# Designing a minibinder for a Modestobacter DUF222 protein

The target is a DUF222 domain-containing protein from Modestobacter.

Target sequence: MATLDAPAPNVVAELADDLSGLDVLAAFDALAGGDLHGLTDGGVLDRTALLVAARNRVDAELTRTVRHAAVSQAAERDGLKSMRSWLIGHVRVSAGEADRIVRAGRVLESFPVLAAGFAAGEVTAAQVNVVAEEVGPREVARAEEQGIDL

Starting binder sequence: SKEKEEDEEFGYMLIVLLLRALKVQGQDIEDMPHIGQLMSNLKKYFEKNGLDYDKALKKAKEKDAAE

Every structure and effect on binding described here is a computed prediction, not a measurement.

## The two helices and their connecting loop

Q: With the starting binder as the template, what happens on changing Leu38 to Pro in helix 2?

A: The mutant scores far below the template and is set aside. Leu38 rests against the target's Val113 and Leu150, whereas the proline version cannot be placed reliably on the target. Proline lacks the backbone NH that a helix needs, so it probably distorts the helix as well as removing a hydrophobic anchor.

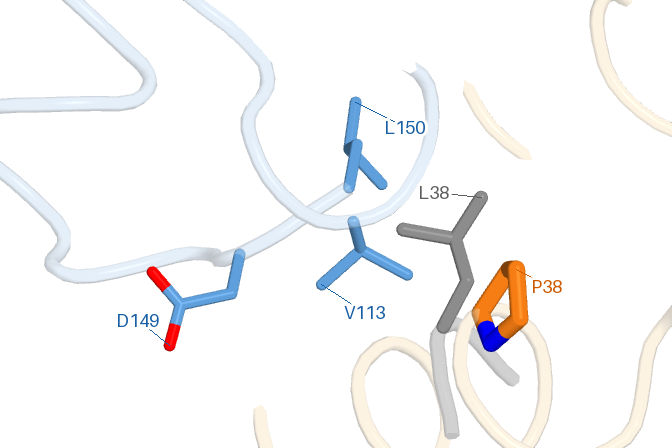
Leu38 to Pro, with the old side chain in gray, the new one in orange, and target residues Val113, Asp149 and Leu150 in blue. The close-ups each come from a single predicted structure, whose polar contacts are dashed; a bond that most other predictions lack is treated as absent in the text.

Q: What about Leu22 to His in helix 1, together with Asp31 to Met in the loop?

A: Predicted affinity hardly moves, and the template stays. Leu22 lies against the target's Val123, while histidine only grazes target Gln127. Asp31 brushes target Glu122, and methionine finds no lasting partner. Elsewhere, binder Val24 and Met32 gain contacts as Leu14, Pro33 and His34 lose some, which may even out.

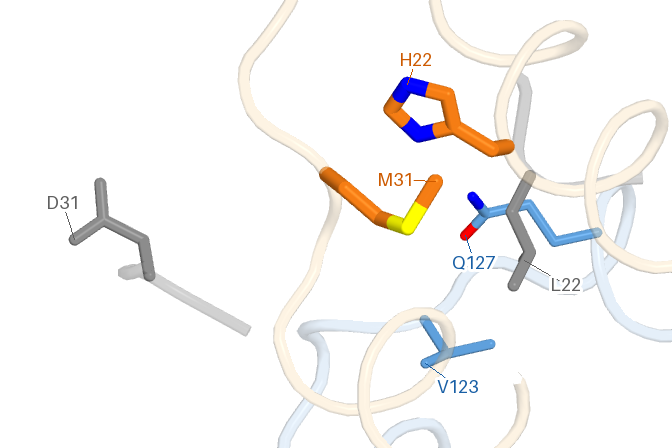
Leu22 to His and Asp31 to Met, with target residues Val123 and Gln127.

Q: How does Ala21 to Tyr, in helix 1, fare?

A: This change is expected to reduce affinity, so alanine stays. Ala21 meets the target's Val130, whereas tyrosine reaches target Leu114, Val123, Gln127 and Val131. The binder shifts, however, giving up hydrogen bonds to target Arg142 and Gln146, along with Leu14's contact with target Leu150. The ring seems to make room for itself at the expense of the wider interface.

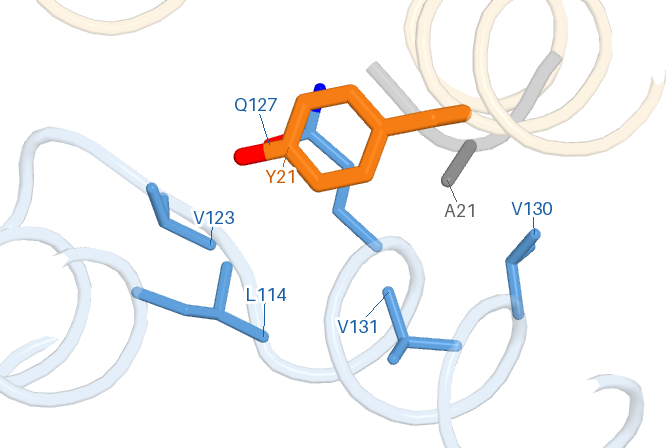
Ala21 to Tyr among target residues Leu114, Val123, Gln127, Val130 and Val131.

Q: What follows from pairing Leu22 to Ser in helix 1 with Tyr45 to Ile in helix 2?

A: A large drop in affinity is predicted, and neither change is kept. In the template, Leu22 covers target Val123, while Tyr45 hydrogen-bonds to target Gln146 and leans on target Ile148. The mutant has no dependable modelled position. Losing support on both helices at once could explain this, but the separate effects are unknown.

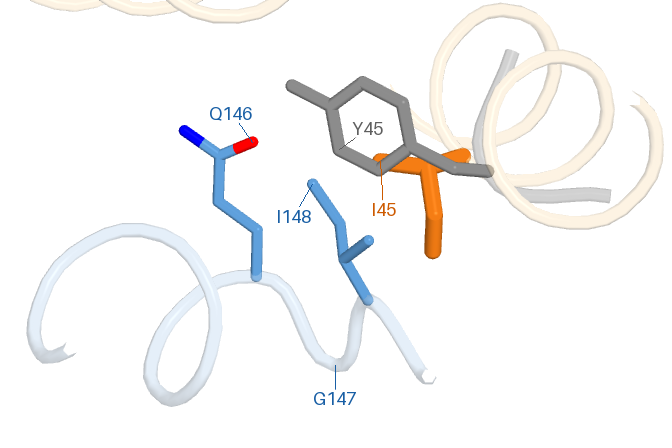
Tyr45 to Ile beside target residues Gln146, Gly147 and Ile148.

## Along the face of helix 1

Q: What is the effect of Met13 to Tyr?

A: The mutant scores above the template and takes its place. Methionine only skims the target's Glu139. Tyrosine settles against that residue and hydrogen-bonds to the backbone of target Glu134, while binder Leu38 gains contact with target Leu114. A broad, rigid ring plausibly covers this surface better than a flexible chain.

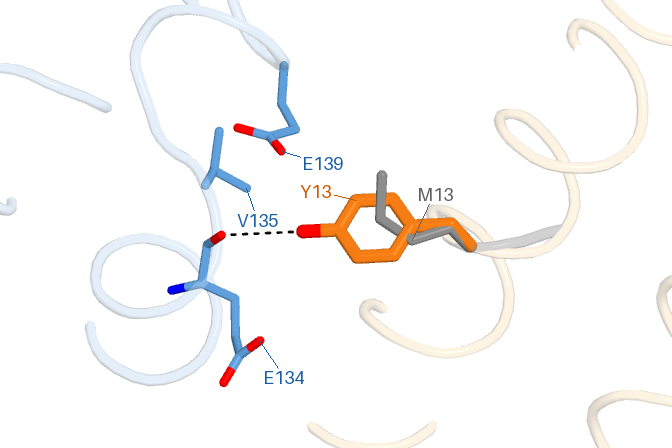
Met13 to Tyr near target residues Glu134, Val135 and Glu139.

Q: With Tyr13 in place, what does Leu18 to Lys do?

A: It is expected to reduce affinity, so Leu18 remains. Leucine lightly touches the target's Val131, and lysine instead hydrogen-bonds to the backbone of target Leu150. Meanwhile, binder Phe10 loses target Ile148, and binder Asn41 and Lys48 lose their bonds to the target's backbone. Accommodating a charge in these hydrophobic surroundings may cost more than the new bond returns.

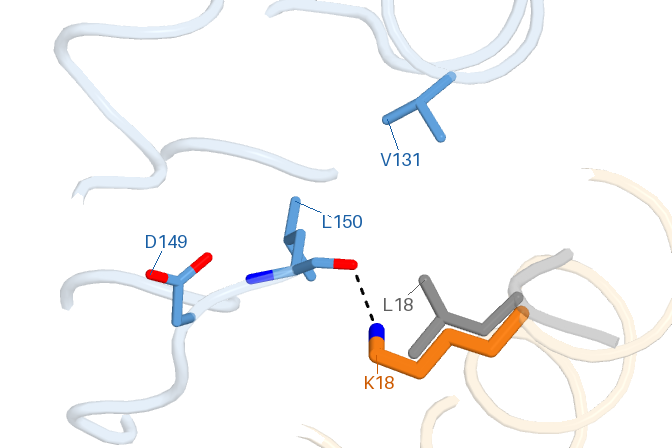
Leu18 to Lys with target residues Val131, Asp149 and Leu150.

Q: And Leu17 to Val, one position earlier?

A: Valine is expected to enhance affinity, and it joins the template. Leu17 meets only the target's Glu134 in the Tyr13 design, but valine also meets target Val131 and Val135. Binder Tyr13 trades its contact with target Glu139 for closer engagement with Glu134, and Ala21 gains target Gln127, although Ile35 loses its contacts. The shorter, branched side chain may let helix 1 sit more snugly against the target helix.

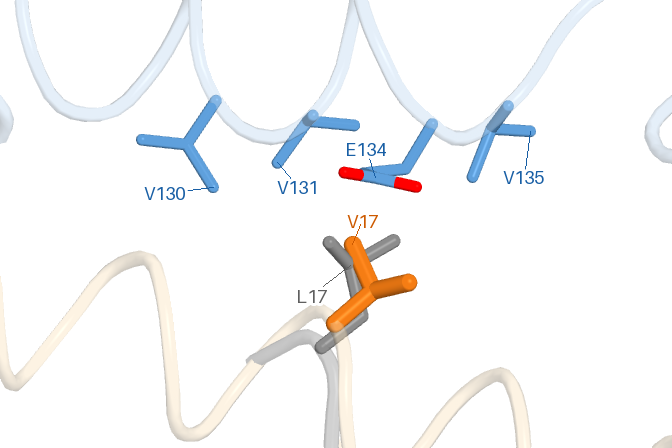
Leu17 to Val facing target residues Val130, Val131, Glu134 and Val135.

Q: How does Gln25 to Asp compare?

A: It scores about level with the template, which keeps Gln25. Both side chains hydrogen-bond to the target's Thr124 and lie against it and target Gln127. With those interactions preserved, the shorter reach and added charge appear to matter little.

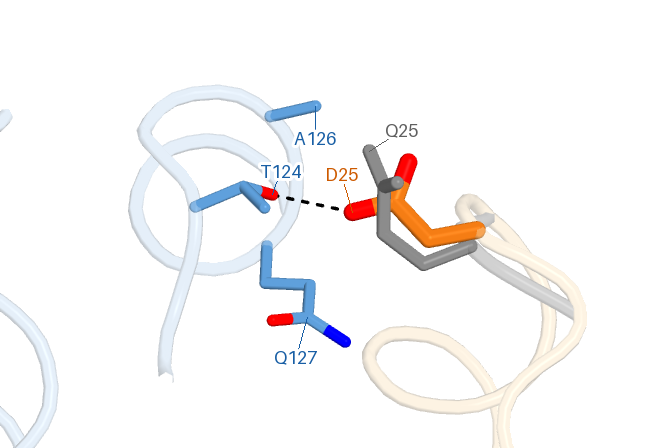
Gln25 to Asp next to target residues Thr124, Ala126 and Gln127.

Q: What happens when Glu6 to Gln is combined with Ala21 to Gln?

A: This mutant falls far below the template and is dropped. Position 6 keeps its backbone hydrogen bond to the target's Arg142. Gln21 keeps alanine's contacts with target Gln127 and Val130, adding a bond to the Gln127 backbone and contact with target Val131. These contacts do not explain the loss. Crowding at position 21 would fit the tyrosine result, but removing the charge at position 6 could also contribute.

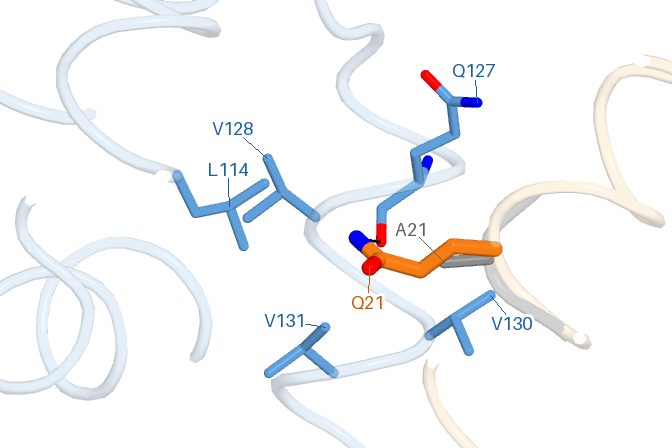
Ala21 to Gln amid target residues Leu114, Gln127, Val128, Val130 and Val131.

## The loop and the first turns of each helix

Q: What does His34 to Ala do near the start of helix 2?

A: Expected affinity is essentially unchanged, and histidine is retained. His34 touches the target's Val113, Ala116, Gly117 and Glu122, and its side chain hydrogen-bonds to that glutamate. Alanine keeps only a backbone bond to target Glu122. Well connected as it looks, the ring apparently contributes little on balance.

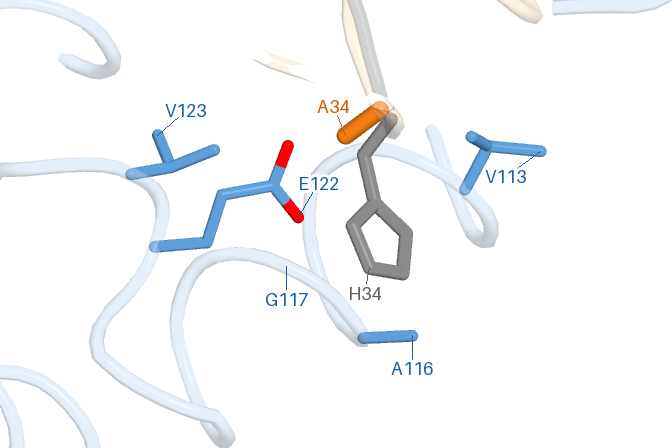
His34 to Ala with target residues Val113, Ala116, Gly117, Glu122 and Val123.

Q: How about Asp7 to Lys in helix 1, along with Met32 to Asn in the loop?

A: The pair scores above the template, and both changes are carried forward. Asp7's salt bridge to the target's Arg142 gives way to a faint contact between lysine and target Gln146. Met32 rests on target Glu122 and Val123, whereas asparagine only brushes these and Gln127. Binder His34 gains target Val123, but it and Val17 lose other contacts. Nothing here clearly accounts for the gain, and neither change can be credited alone.

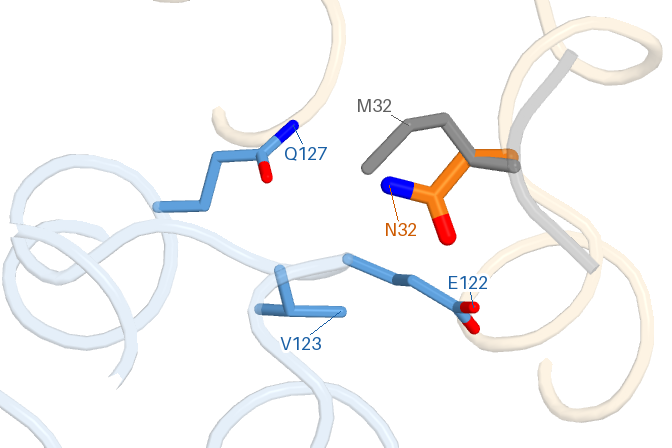
Met32 to Asn near target residues Glu122, Val123 and Gln127.

Q: On this template, what comes of Glu5 to Arg in helix 1 plus His34 to Ala?

A: The two designs score alike, so the template stands. Position 5 makes no persistent contact with either charge. His34's contacts with the target's Gly117, Val123 and Glu122 are replaced by alanine touching target Val113, and binder Asn32 gains a hydrogen bond to target Gln127. Again the histidine looks dispensable.

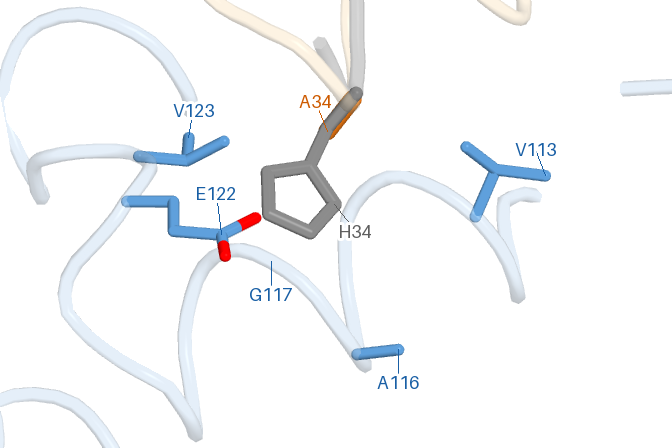
His34 to Ala in the paired mutant, beside target residues Val113, Ala116, Gly117, Glu122 and Val123.

## Across the binding face

Q: What results from Glu6 to Asp with Tyr13 to Trp, both in helix 1?

A: No appreciable shift in affinity is expected, and neither is adopted. Asp6 preserves the backbone bond to the target's Arg142. Tryptophan gives up tyrosine's hydrogen bonds to target Glu134 but spreads over Glu134, Val135 and Glu139, so wider ring contact may compensate.

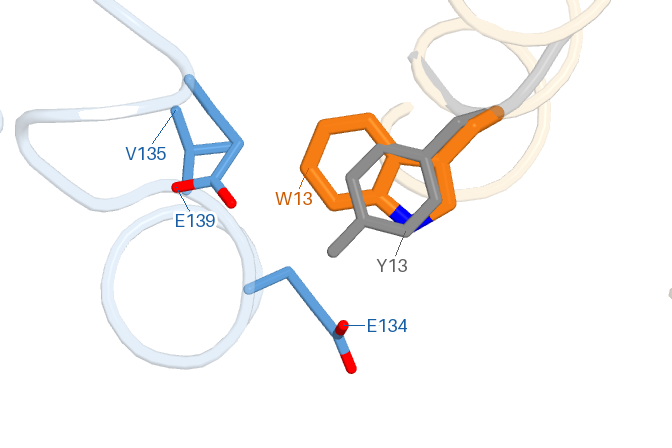
Tyr13 to Trp against target residues Glu134, Val135 and Glu139.

Q: How does helix 2 respond to Leu42 to Tyr?

A: The mutant is on a par with the template, and leucine stays. Leu42 contacts the target's Ile148. Tyrosine keeps that contact and adds target Leu150, which binder Leu14 now also reaches. There seems to be room for a ring by this hydrophobic loop, with no clear reward for filling it.

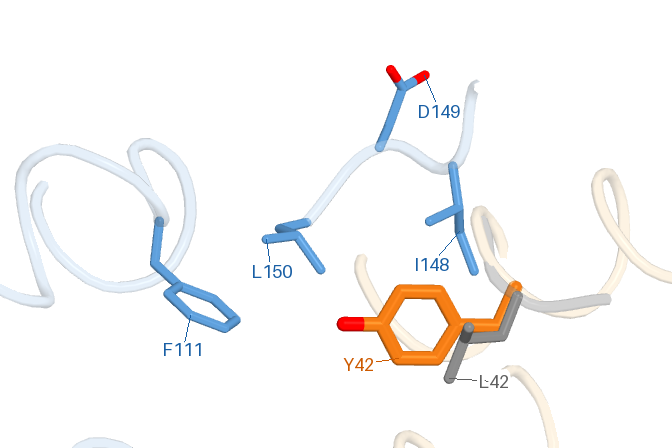
Leu42 to Tyr with target residues Phe111, Ile148, Asp149 and Leu150.

Q: And Gln37 to Tyr, in the same helix?

A: Predicted affinity holds steady, leaving the template as it is. Either side chain lies against the target's Val113. The ring finds no further partner, which may be why it adds nothing.

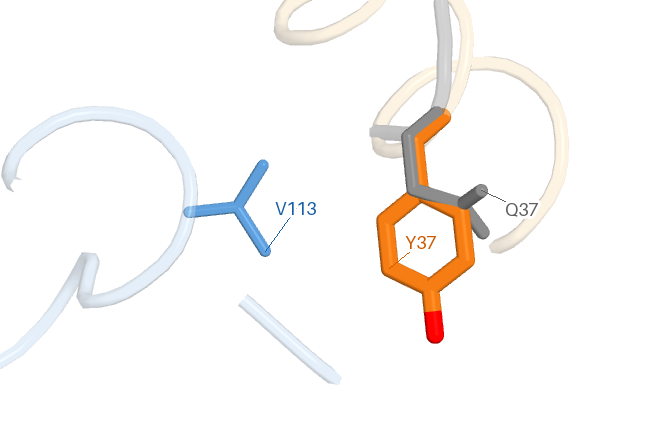
Gln37 to Tyr beside target residue Val113.

Q: What does Tyr13 to Phe do in helix 1?

A: It scores much like the template, which retains tyrosine. Without the hydroxyl, the hydrogen bonds to the target's Glu134 vanish, yet the ring covers target Glu134, Val135 and Glu139. Taken with the tryptophan mutant, this suggests that the advantage over methionine comes mainly from the aromatic ring.

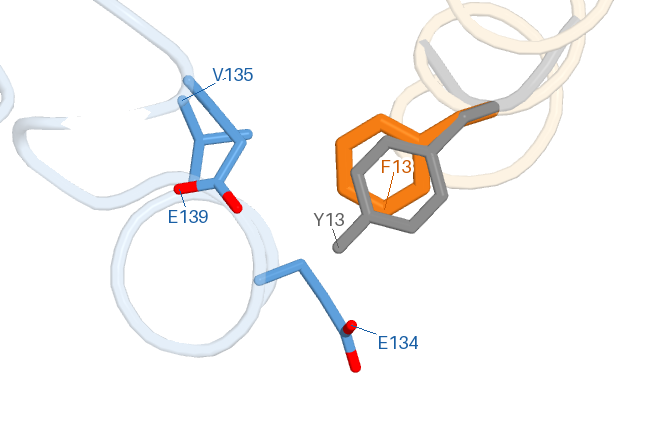
Tyr13 to Phe near target residues Glu134, Val135 and Glu139.

Q: What is the effect of Gln27 to Asn in the loop?

A: Affinity is expected to stay about the same, and Gln27 is kept. Both amides hydrogen-bond to the target's Gln127, so either length seems to serve. Elsewhere, binder Asn32 gains a bond to the backbone of target Glu122, while Tyr13 loses some contact with target Glu134.

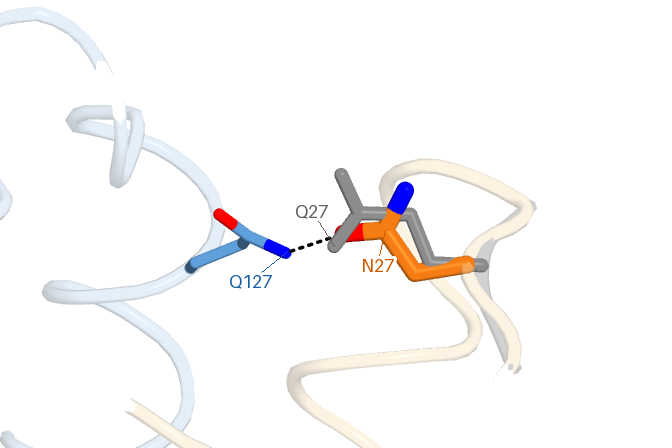
Gln27 to Asn with target residue Gln127.

## The interface as a whole

The best design in the series carries Asp7 to Lys, Met13 to Tyr, Leu17 to Val and Met32 to Asn. It scores far above the starting binder, and its interface is modelled with confidence.

Final binder sequence: SKEKEEKEEFGYYLIVVLLRALKVQGQDIEDNPHIGQLMSNLKKYFEKNGLDYDKALKKAKEKDAAE

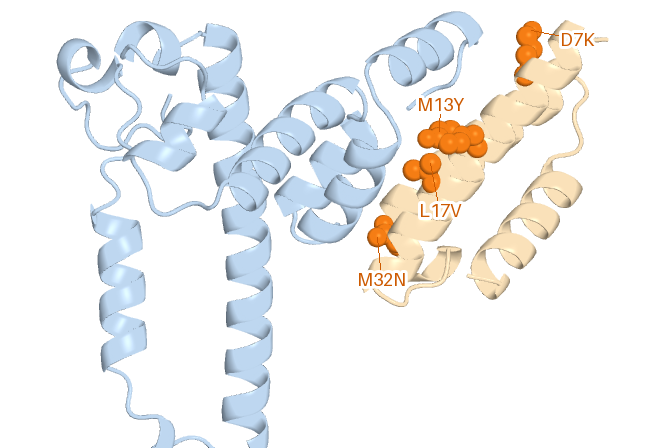
The final complex, with the target in pale blue, the binder in pale orange and the side chains that differ from the start as orange spheres.

On helix 1, the predictions favor an aromatic ring at position 13 by the target's Glu134, valine over leucine at 17 against target Val131, a small alanine at 21 against target Gln127 and Val130, and leucine over lysine at 18. Binder Phe10, never varied, spans target Glu139, Arg142, Ala143 and Ile148. Polar side chains at 25 and 27 supply hydrogen bonds to target Thr124 and Gln127, and binder Lys7 and Asn32 are favored as a pair.

On helix 2, the models place Leu38 in the hydrophobic patch formed by the target's Phe111, Val113, Leu114 and Leu150. Binder Leu42 and Tyr45 cover target Ile148, and Asn41 bonds to the backbone of target Asp149. Positions 34, 37 and 42 tolerate the replacements tried.

The predictions argue against proline at 38, lysine at 18, bulky side chains at 21, and serine at 22 combined with isoleucine at 45. Overall, they favor intact helices whose side chains fit the target without displacing their neighbors' contacts.